The starting design is a 90-residue minibinder that rests against a bacteriocin from Clostridium, or possibly just one domain of that protein.

Target sequence: MLVKFKNIGHSKKNFEKEIEEINYEKMLSCVTPYCCSSASSICFSFTNKEKTKGNVNANFHTIGYFEIVC

Starting design: NNSNPMYDFNSEEDVKRFLEMVKEGAKKGMKRELISMMKEAIEAIENGESDVENNTILKAMAAVVESPALKKKVAKMLKELVAEFEAELQ

Predicted structure:
């Protein structure tokens, strides 16, 4: 599965990653290089019913976006 | 247990799990800010305001909750947590 990341972190990085499975560990490893926040403060939230789009969050603030391309 | 910090905010169970993480994970210094964020989310749910460019997870949650029944439940849960934080800060 291809995951598109948008506006990640302070530098507003846009990038794509191919990952085998959508889970917290894989998603976290994709975004941590671009985040100043500790890994334990990072969570993900889906924004649509299909669970193909969502937010990257740190310390209760949205720090970027993701889209899963099937 | 919050073993999977990936949330579907159109699921009542996931909203509950997320708000429990907020309750357990919020340090005292963050609680006033979180009260403000939760009050904004309640207003967005009840008054239909949509500022989708808001950078807080709680306002983003309010923007994605679709069902009227879930909106009422989420607003109630947020009000209860606000009351708990306000009592704690007294």
């Amino acid at each position: 599965m291809l995951v598109k990341f948008k506006n990640i972190g302070h530098s507003k990085k846009n990038f794509e990653k191919e990952i085998e499975e959508i889970n917290y560990e894989k998603m976290l490893s994709c975004v941590t290089p671009y985040c100043c926040s500790s890994a334990s403060s990072i969570c993900f939230s889906f924004t649509n019913k299909e669970k193909t789009k969502g937010n990257v969050n740190a310390n209760f603030h949205t720090i970027g976006y993701f889209e899963i391309v099937c | 247990n919050n073993s999977n910090p990936m949330y579907d905010f159109n699921s009542e169970e996931d909203v509950k799990r997320f708000l429990e993480m907020v309750k357990e994970g919020a340090k005292k210094g963050m609680k006033r800010e979180l009260i403000s964020m939760m009050k904004e989310a309640i207003e967005a749910i009840e008054n239909g305001e949509s500022d989708v460019e808001n950078n807080t997870i709680l306002k983003a949650m309010a923007a994605v909750v679709e069902s009227p029944a879930l909106k009422k439940k989420v607003a109630k849960m947020l009000k209860e947590l606000v009351a708990e934080f306000e009592a704690e800060l007294q």

The binder holds on in two main places. Its loop from P5 to F9 runs along a target strand, making backbone hydrogen bonds to the target's F44 and F46. Its helices gather M21, V22, M30, L34 and I57 around F60, an aromatic residue in a target loop.

Every structure and outcome here reflects how a prediction model sees the interface, and none is a lab measurement.

## Valine at position 5

What happens when P5V replaces the proline in the binder's strand-pairing loop? The candidate is a poorer predicted binder than the start. Valine keeps the backbone hydrogen bond to the target's F44 and still touches Y24, but loses proline's contact with C43. Its short, branched shape may fit this surface less well.

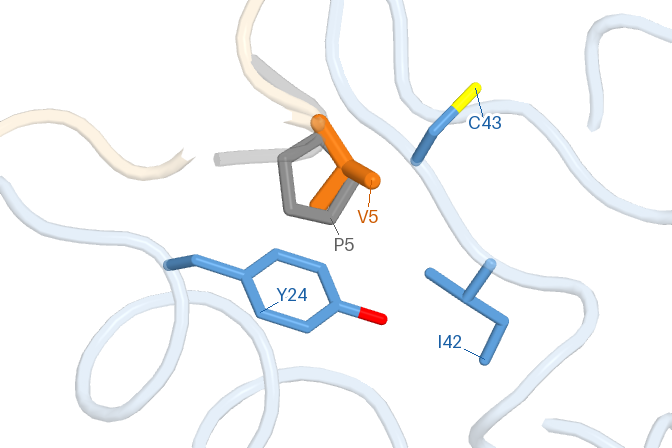
P5V beside target Y24, I42 and C43, with the old side chain gray, the new one orange and target residues blue. These views use one predicted model apiece and draw its polar contacts as dashes; the text counts only contacts that most of the models share.

## Lysine at position 5

How does a long, flexible side chain fare there, with P5K? This mutation is predicted to be helpful, and the candidate becomes the current lead. Lysine retains proline's contacts and adds a hydrogen bond to the backbone of target S40, while binder M6 gains contact with target I22. Lysine's carbon chain probably covers Y24 and C43 while its polar tip reaches farther.

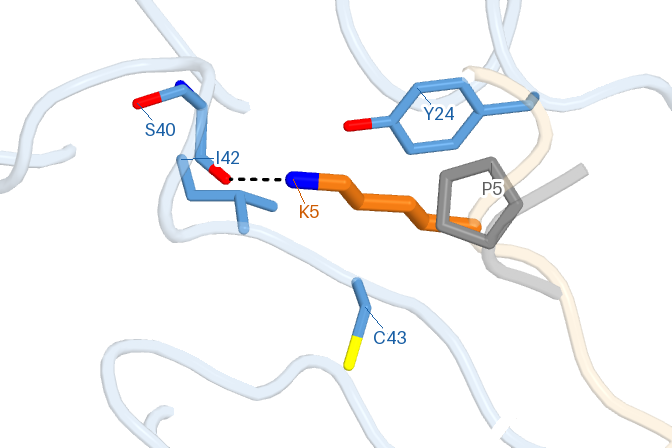
P5K with target Y24, S40, I42 and C43.

## Methionine at position 22

Does V22M, in the binder's first helix, make a difference? It is predicted to be harmless but brings no gain, so valine stays. Both side chains are hydrophobic, and both lie against the target's F60.

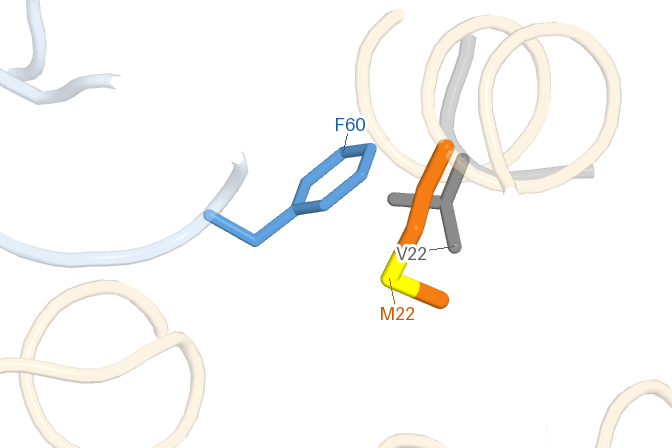
V22M next to target F60.

## Leucine at position 8

What if D8L makes a charged residue in the binder's loop hydrophobic? The result is a far poorer predicted binder. Leucine still meets target K51 and adds F46, but contacts shift elsewhere. Despite some gains, binder N55 loses its backbone bond to target T62, and binder I57 and E66 part from target N57 and K49, respectively. The positively charged K51 plausibly prefers a polar neighbor.

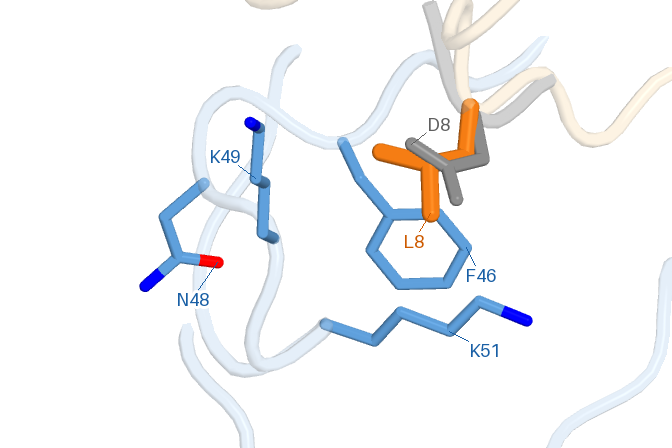
D8L among target F46, N48, K49 and K51.

## Glutamate at position 22

How does the first helix respond to a charge, with V22E? The mutation is predicted to be harmful. Glutamate touches the target's F60 as valine does, but binder M21 loses that ring while M37 gains it, and binder E66 leaves target K49. Holding a carboxylate in this hydrophobic cluster is likely costly.

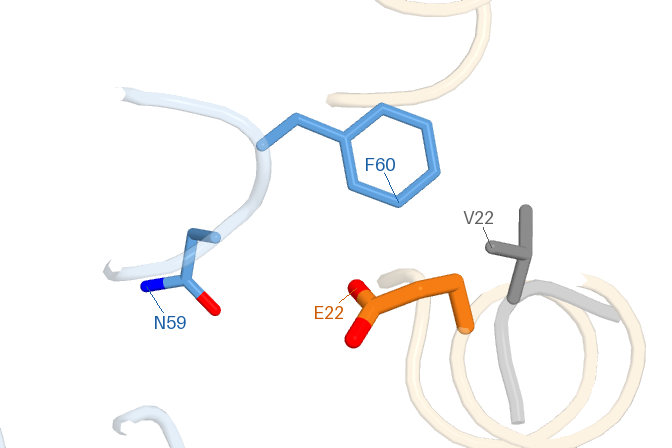
V22E with target N59 and F60.

## Glutamine at position 5

What does removing the charge with K5Q do? Predicted binding is about the same, and the current lead keeps lysine. Glutamine reproduces lysine's contacts, including the bond to the backbone of target S40, and adds a hydrogen bond to Y24. Reach and a hydrogen bond donor seem to matter more here than charge.

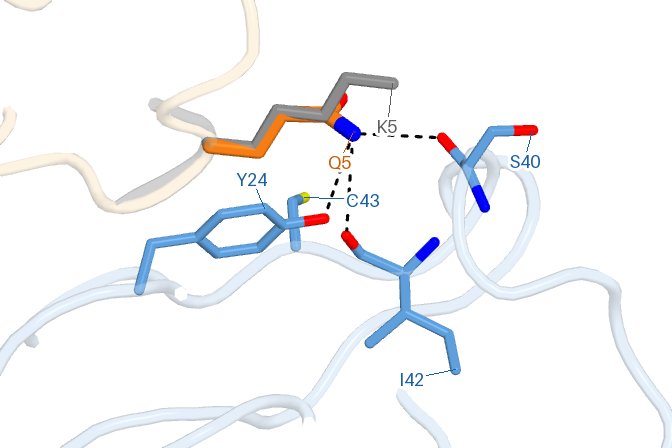
K5Q near target Y24, S40, I42 and C43.

## Leucine at position 55

Does N55L matter, in the loop before the binder's third helix? It is predicted to be neutral and is not kept. Asparagine and leucine both bond to the target's T62 through the backbone, an interaction that needs no particular side chain.

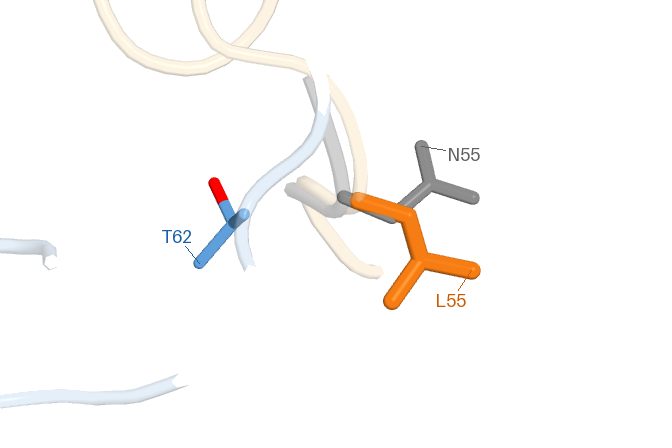
Binder mutation N55L beside target T62.

## Phenylalanine at position 21

What comes of putting an aromatic ring on the first helix with M21F? The candidate is a better predicted binder and takes over as the current lead. Where methionine touches only the target's F60, phenylalanine also reaches S41 and C43, and binder M37 now meets F60 too. The broad ring appears to bridge the two main patches of the interface.

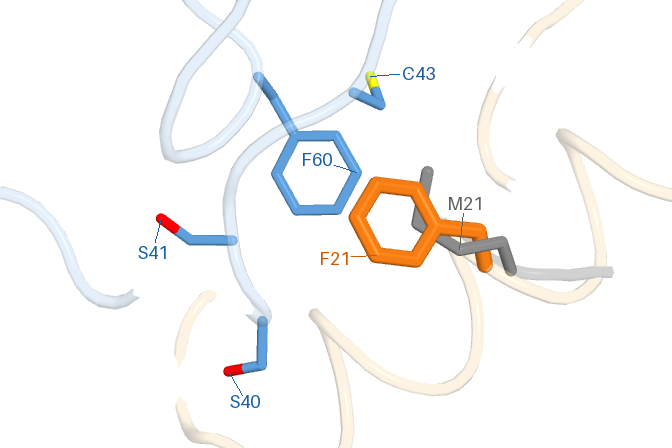
M21F with target S40, S41, C43 and F60.

## Proline at position 25

What about G25P, one turn farther along that helix? This mutation is predicted to be very harmful. Glycine only grazes the target's F60, whereas proline presses against N59. Meanwhile binder F21 loses F60 and binder M30 loses N59. Proline adds bulk and cannot donate a helical hydrogen bond, so it may distort the helix or crowd the target loop.

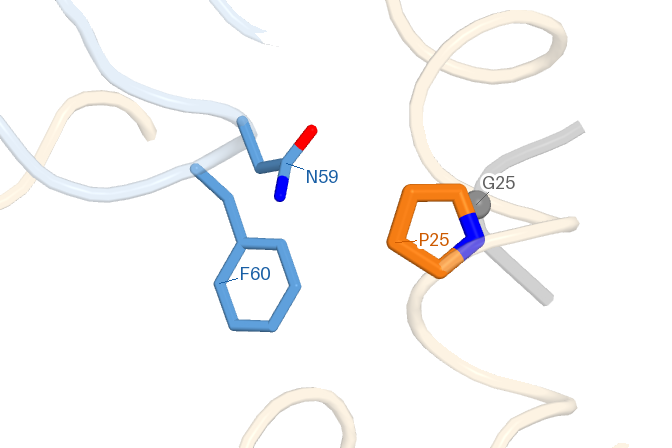
G25P next to target N59 and F60.

## Tyrosine at position 18

How much does the hydroxyl added by F18Y change things? It makes the candidate a poorer predicted binder. In the current lead, F18 on the binder's first helix leans on target F60. Tyrosine trades that contact for a hydrogen bond to the backbone of target N59, which also gains binder F21 as a neighbor and loses M30. The new bond apparently does not repay the lost aromatic contact.

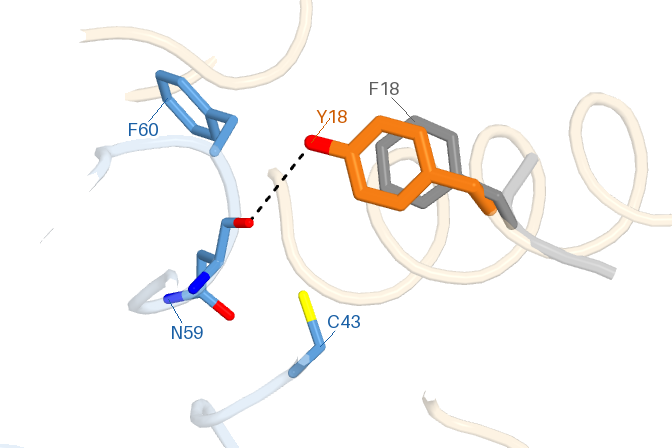
F18Y among target C43, N59 and F60.

## Aspartate at position 55

What is the effect of a negative charge from the binder mutation N55D? It is predicted to be helpful, and joins K5 and F21 in the current lead. The loop makes the same backbone bond to target T62 before and after, so the contacts do not explain the gain.

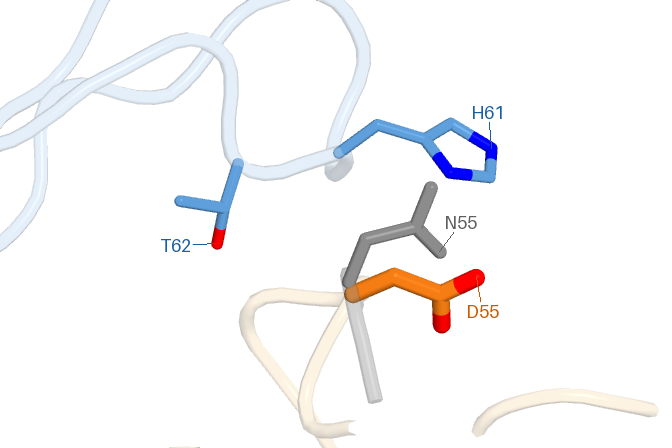
Binder mutation N55D with target H61 and T62.

## Methionine at position 21

What happens when F21M restores the starting residue? Going back is predicted to be harmful, so phenylalanine stays. Methionine holds on to target F60 but gives up S41 and C43, and binder F18 and M37 both lose F60. This supports the idea that the ring helps organize the surrounding cluster.

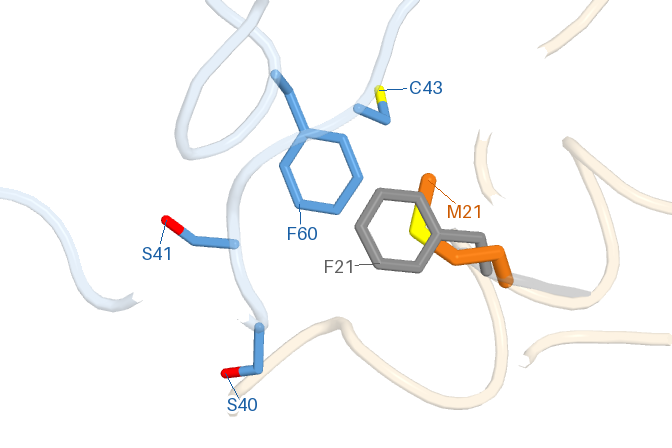
F21M near target S40, S41, C43 and F60.

## Tyrosine at position 55

How does the binder's loop take the much larger side chain of D55Y? The candidate is a comparable predicted binder, and aspartate remains. The backbone bond to target T62 persists. Since an uncharged ring does about as well, charge alone is unlikely to explain aspartate's earlier gain.

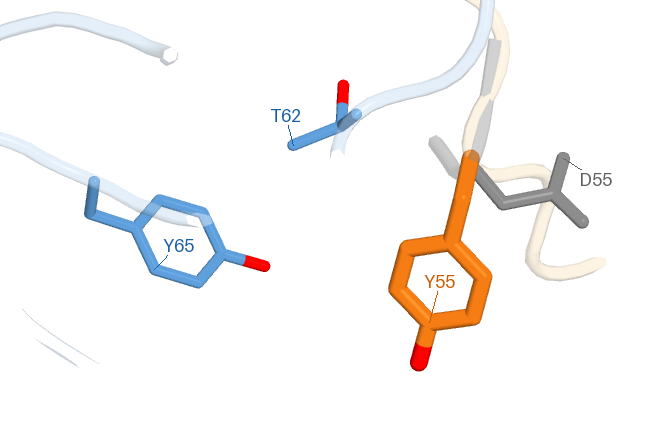
D55Y beside target T62 and Y65.

## Histidine at position 33

What does E33H do in the binder's second helix? The swap is predicted to be harmless, though it is not carried forward. Glutamate's hydrogen bond to target H61 disappears, and histidine finds no lasting partner. New contacts elsewhere may compensate: binder V52 meets target T47 and N55, and binder E53 meets target Y65.

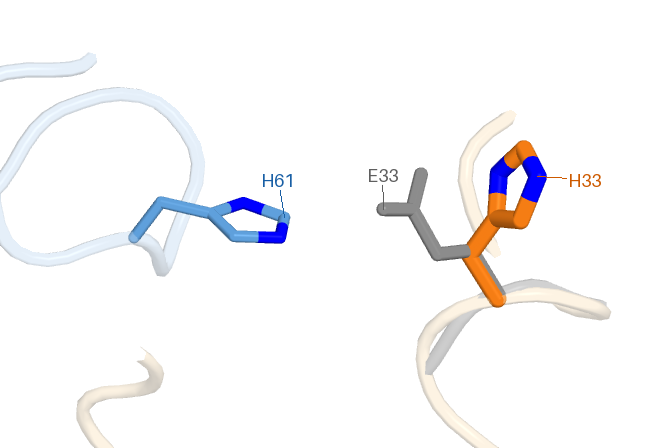
E33H with target H61.

## Serine at position 33

And a small polar residue in the same place, with E33S? This one is a poorer predicted binder. Serine also drops the bond to target H61, but no new contacts appear. Instead, binder F18 and M37 lose target F60, and binder M30 loses target N59. Those wider losses may be what separates serine from histidine.

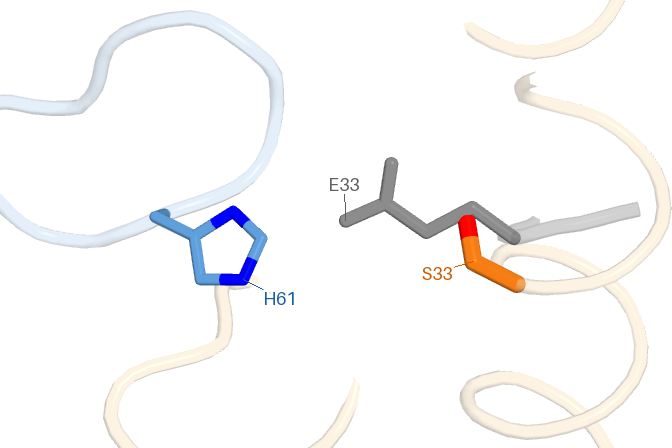
E33S next to target H61.

## Isoleucine at position 55

Does the branched, hydrophobic side chain of D55I alter the picture? Predicted binding hardly moves, and the current lead stands. Like every residue tried at this binder position, isoleucine keeps the backbone bond to the target's T62.

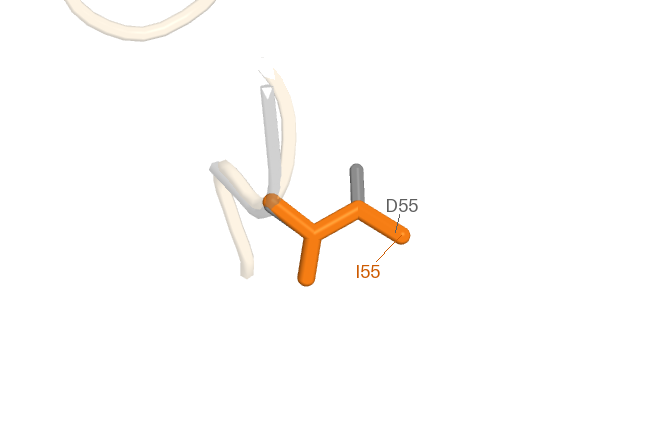
D55I, with no target residue close enough to be drawn.

## Arginine at position 5

How does K5R, exchanging one long, positive side chain for another, turn out? It is predicted to be neutral, so lysine is retained. Arginine still lies along target Y24 and C43 and keeps the backbone pairing with F44, but its side chain bonds to Y24 instead of S40. Either partner seems to serve.

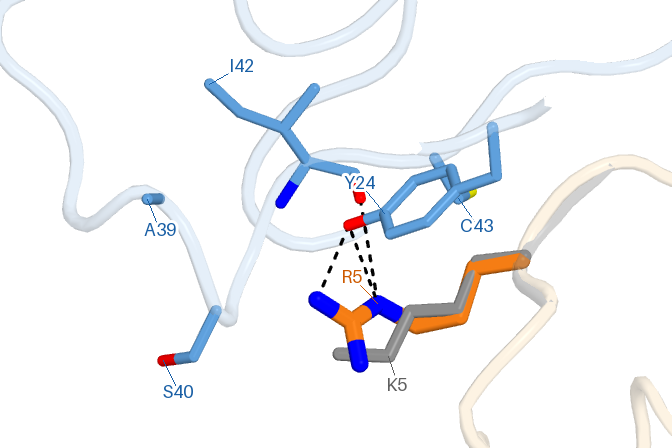
K5R among target Y24, A39, S40, I42 and C43.

## Isoleucine at position 22

What does one extra carbon do in the binder mutation V22I? It is predicted to be harmful. Isoleucine keeps valine's contact with target F60, yet binder F18 and M37 lose theirs. Methionine is tolerated here in an earlier lead, so the trouble may be isoleucine's stiffer, branched bulk more than size alone.

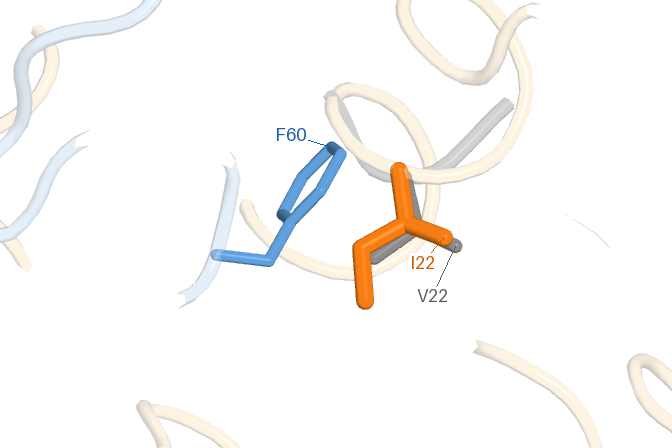
Binder mutation V22I beside target F60.

## Glutamine at position 8

What if D8Q removes the loop residue's charge but keeps it polar? The candidate is a similar predicted binder, and aspartate stays. Glutamine remains against target K51 and forms a hydrogen bond with it. Binder N54 gains a bond to target T62, while the first helix loses some contact with target F60 and S41. Set beside leucine, this suggests that polarity matters more than charge at position 8.

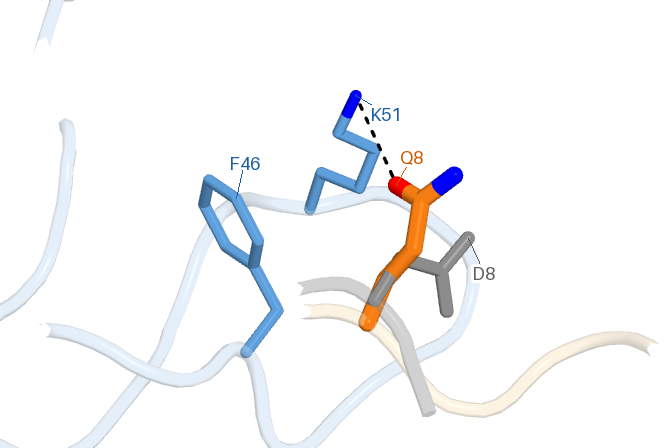
D8Q with target F46 and K51.

## What this target wants

The best design carries P5K, M21F and N55D. It is a far better predicted binder than the start, and its interface is modelled with confidence.

Final design: NNSNKMYDFNSEEDVKRFLEFVKEGAKKGMKRELISMMKEAIEAIENGESDVENDTILKAMAAVVESPALKKKVAKMLKELVAEFEAELQ

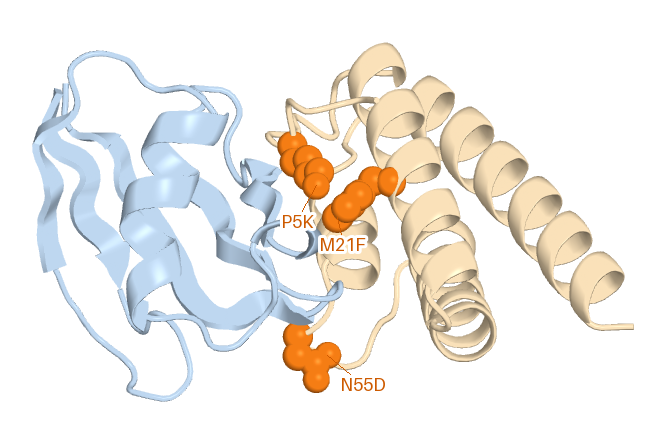
The final complex, with the target pale blue, the binder pale orange and the side chains that differ from the start as orange spheres.

The predictions favor a binder loop that pairs its backbone with the target's F44 and F46. Binder position 5 does best with a long side chain ending in a hydrogen bond donor, such as lysine, glutamine or arginine. Position 8 suits a polar partner for target K51, either aspartate or glutamine. Between them, M6 and Y7 lie closely against the target, though no candidate tests them.

The predictions also favor a snug hydrophobic cluster around the target's F60: phenylalanine at binder positions 18 and 21, valine or methionine at 22, and the unchanged M30, L34, M37 and I57 alongside. Nearby, binder position 33 accepts glutamate or histidine. Position 55 bonds to target T62 through its backbone, with aspartate ahead of asparagine and about level with tyrosine and isoleucine.

The binder residues that the predictions disfavor are valine or proline at 5, tyrosine at 18, methionine at 21, glutamate or isoleucine at 22, and serine at 33. Most of all, they argue against leucine at 8, beside the target's K51, and proline at 25, in the helix facing the target's F60.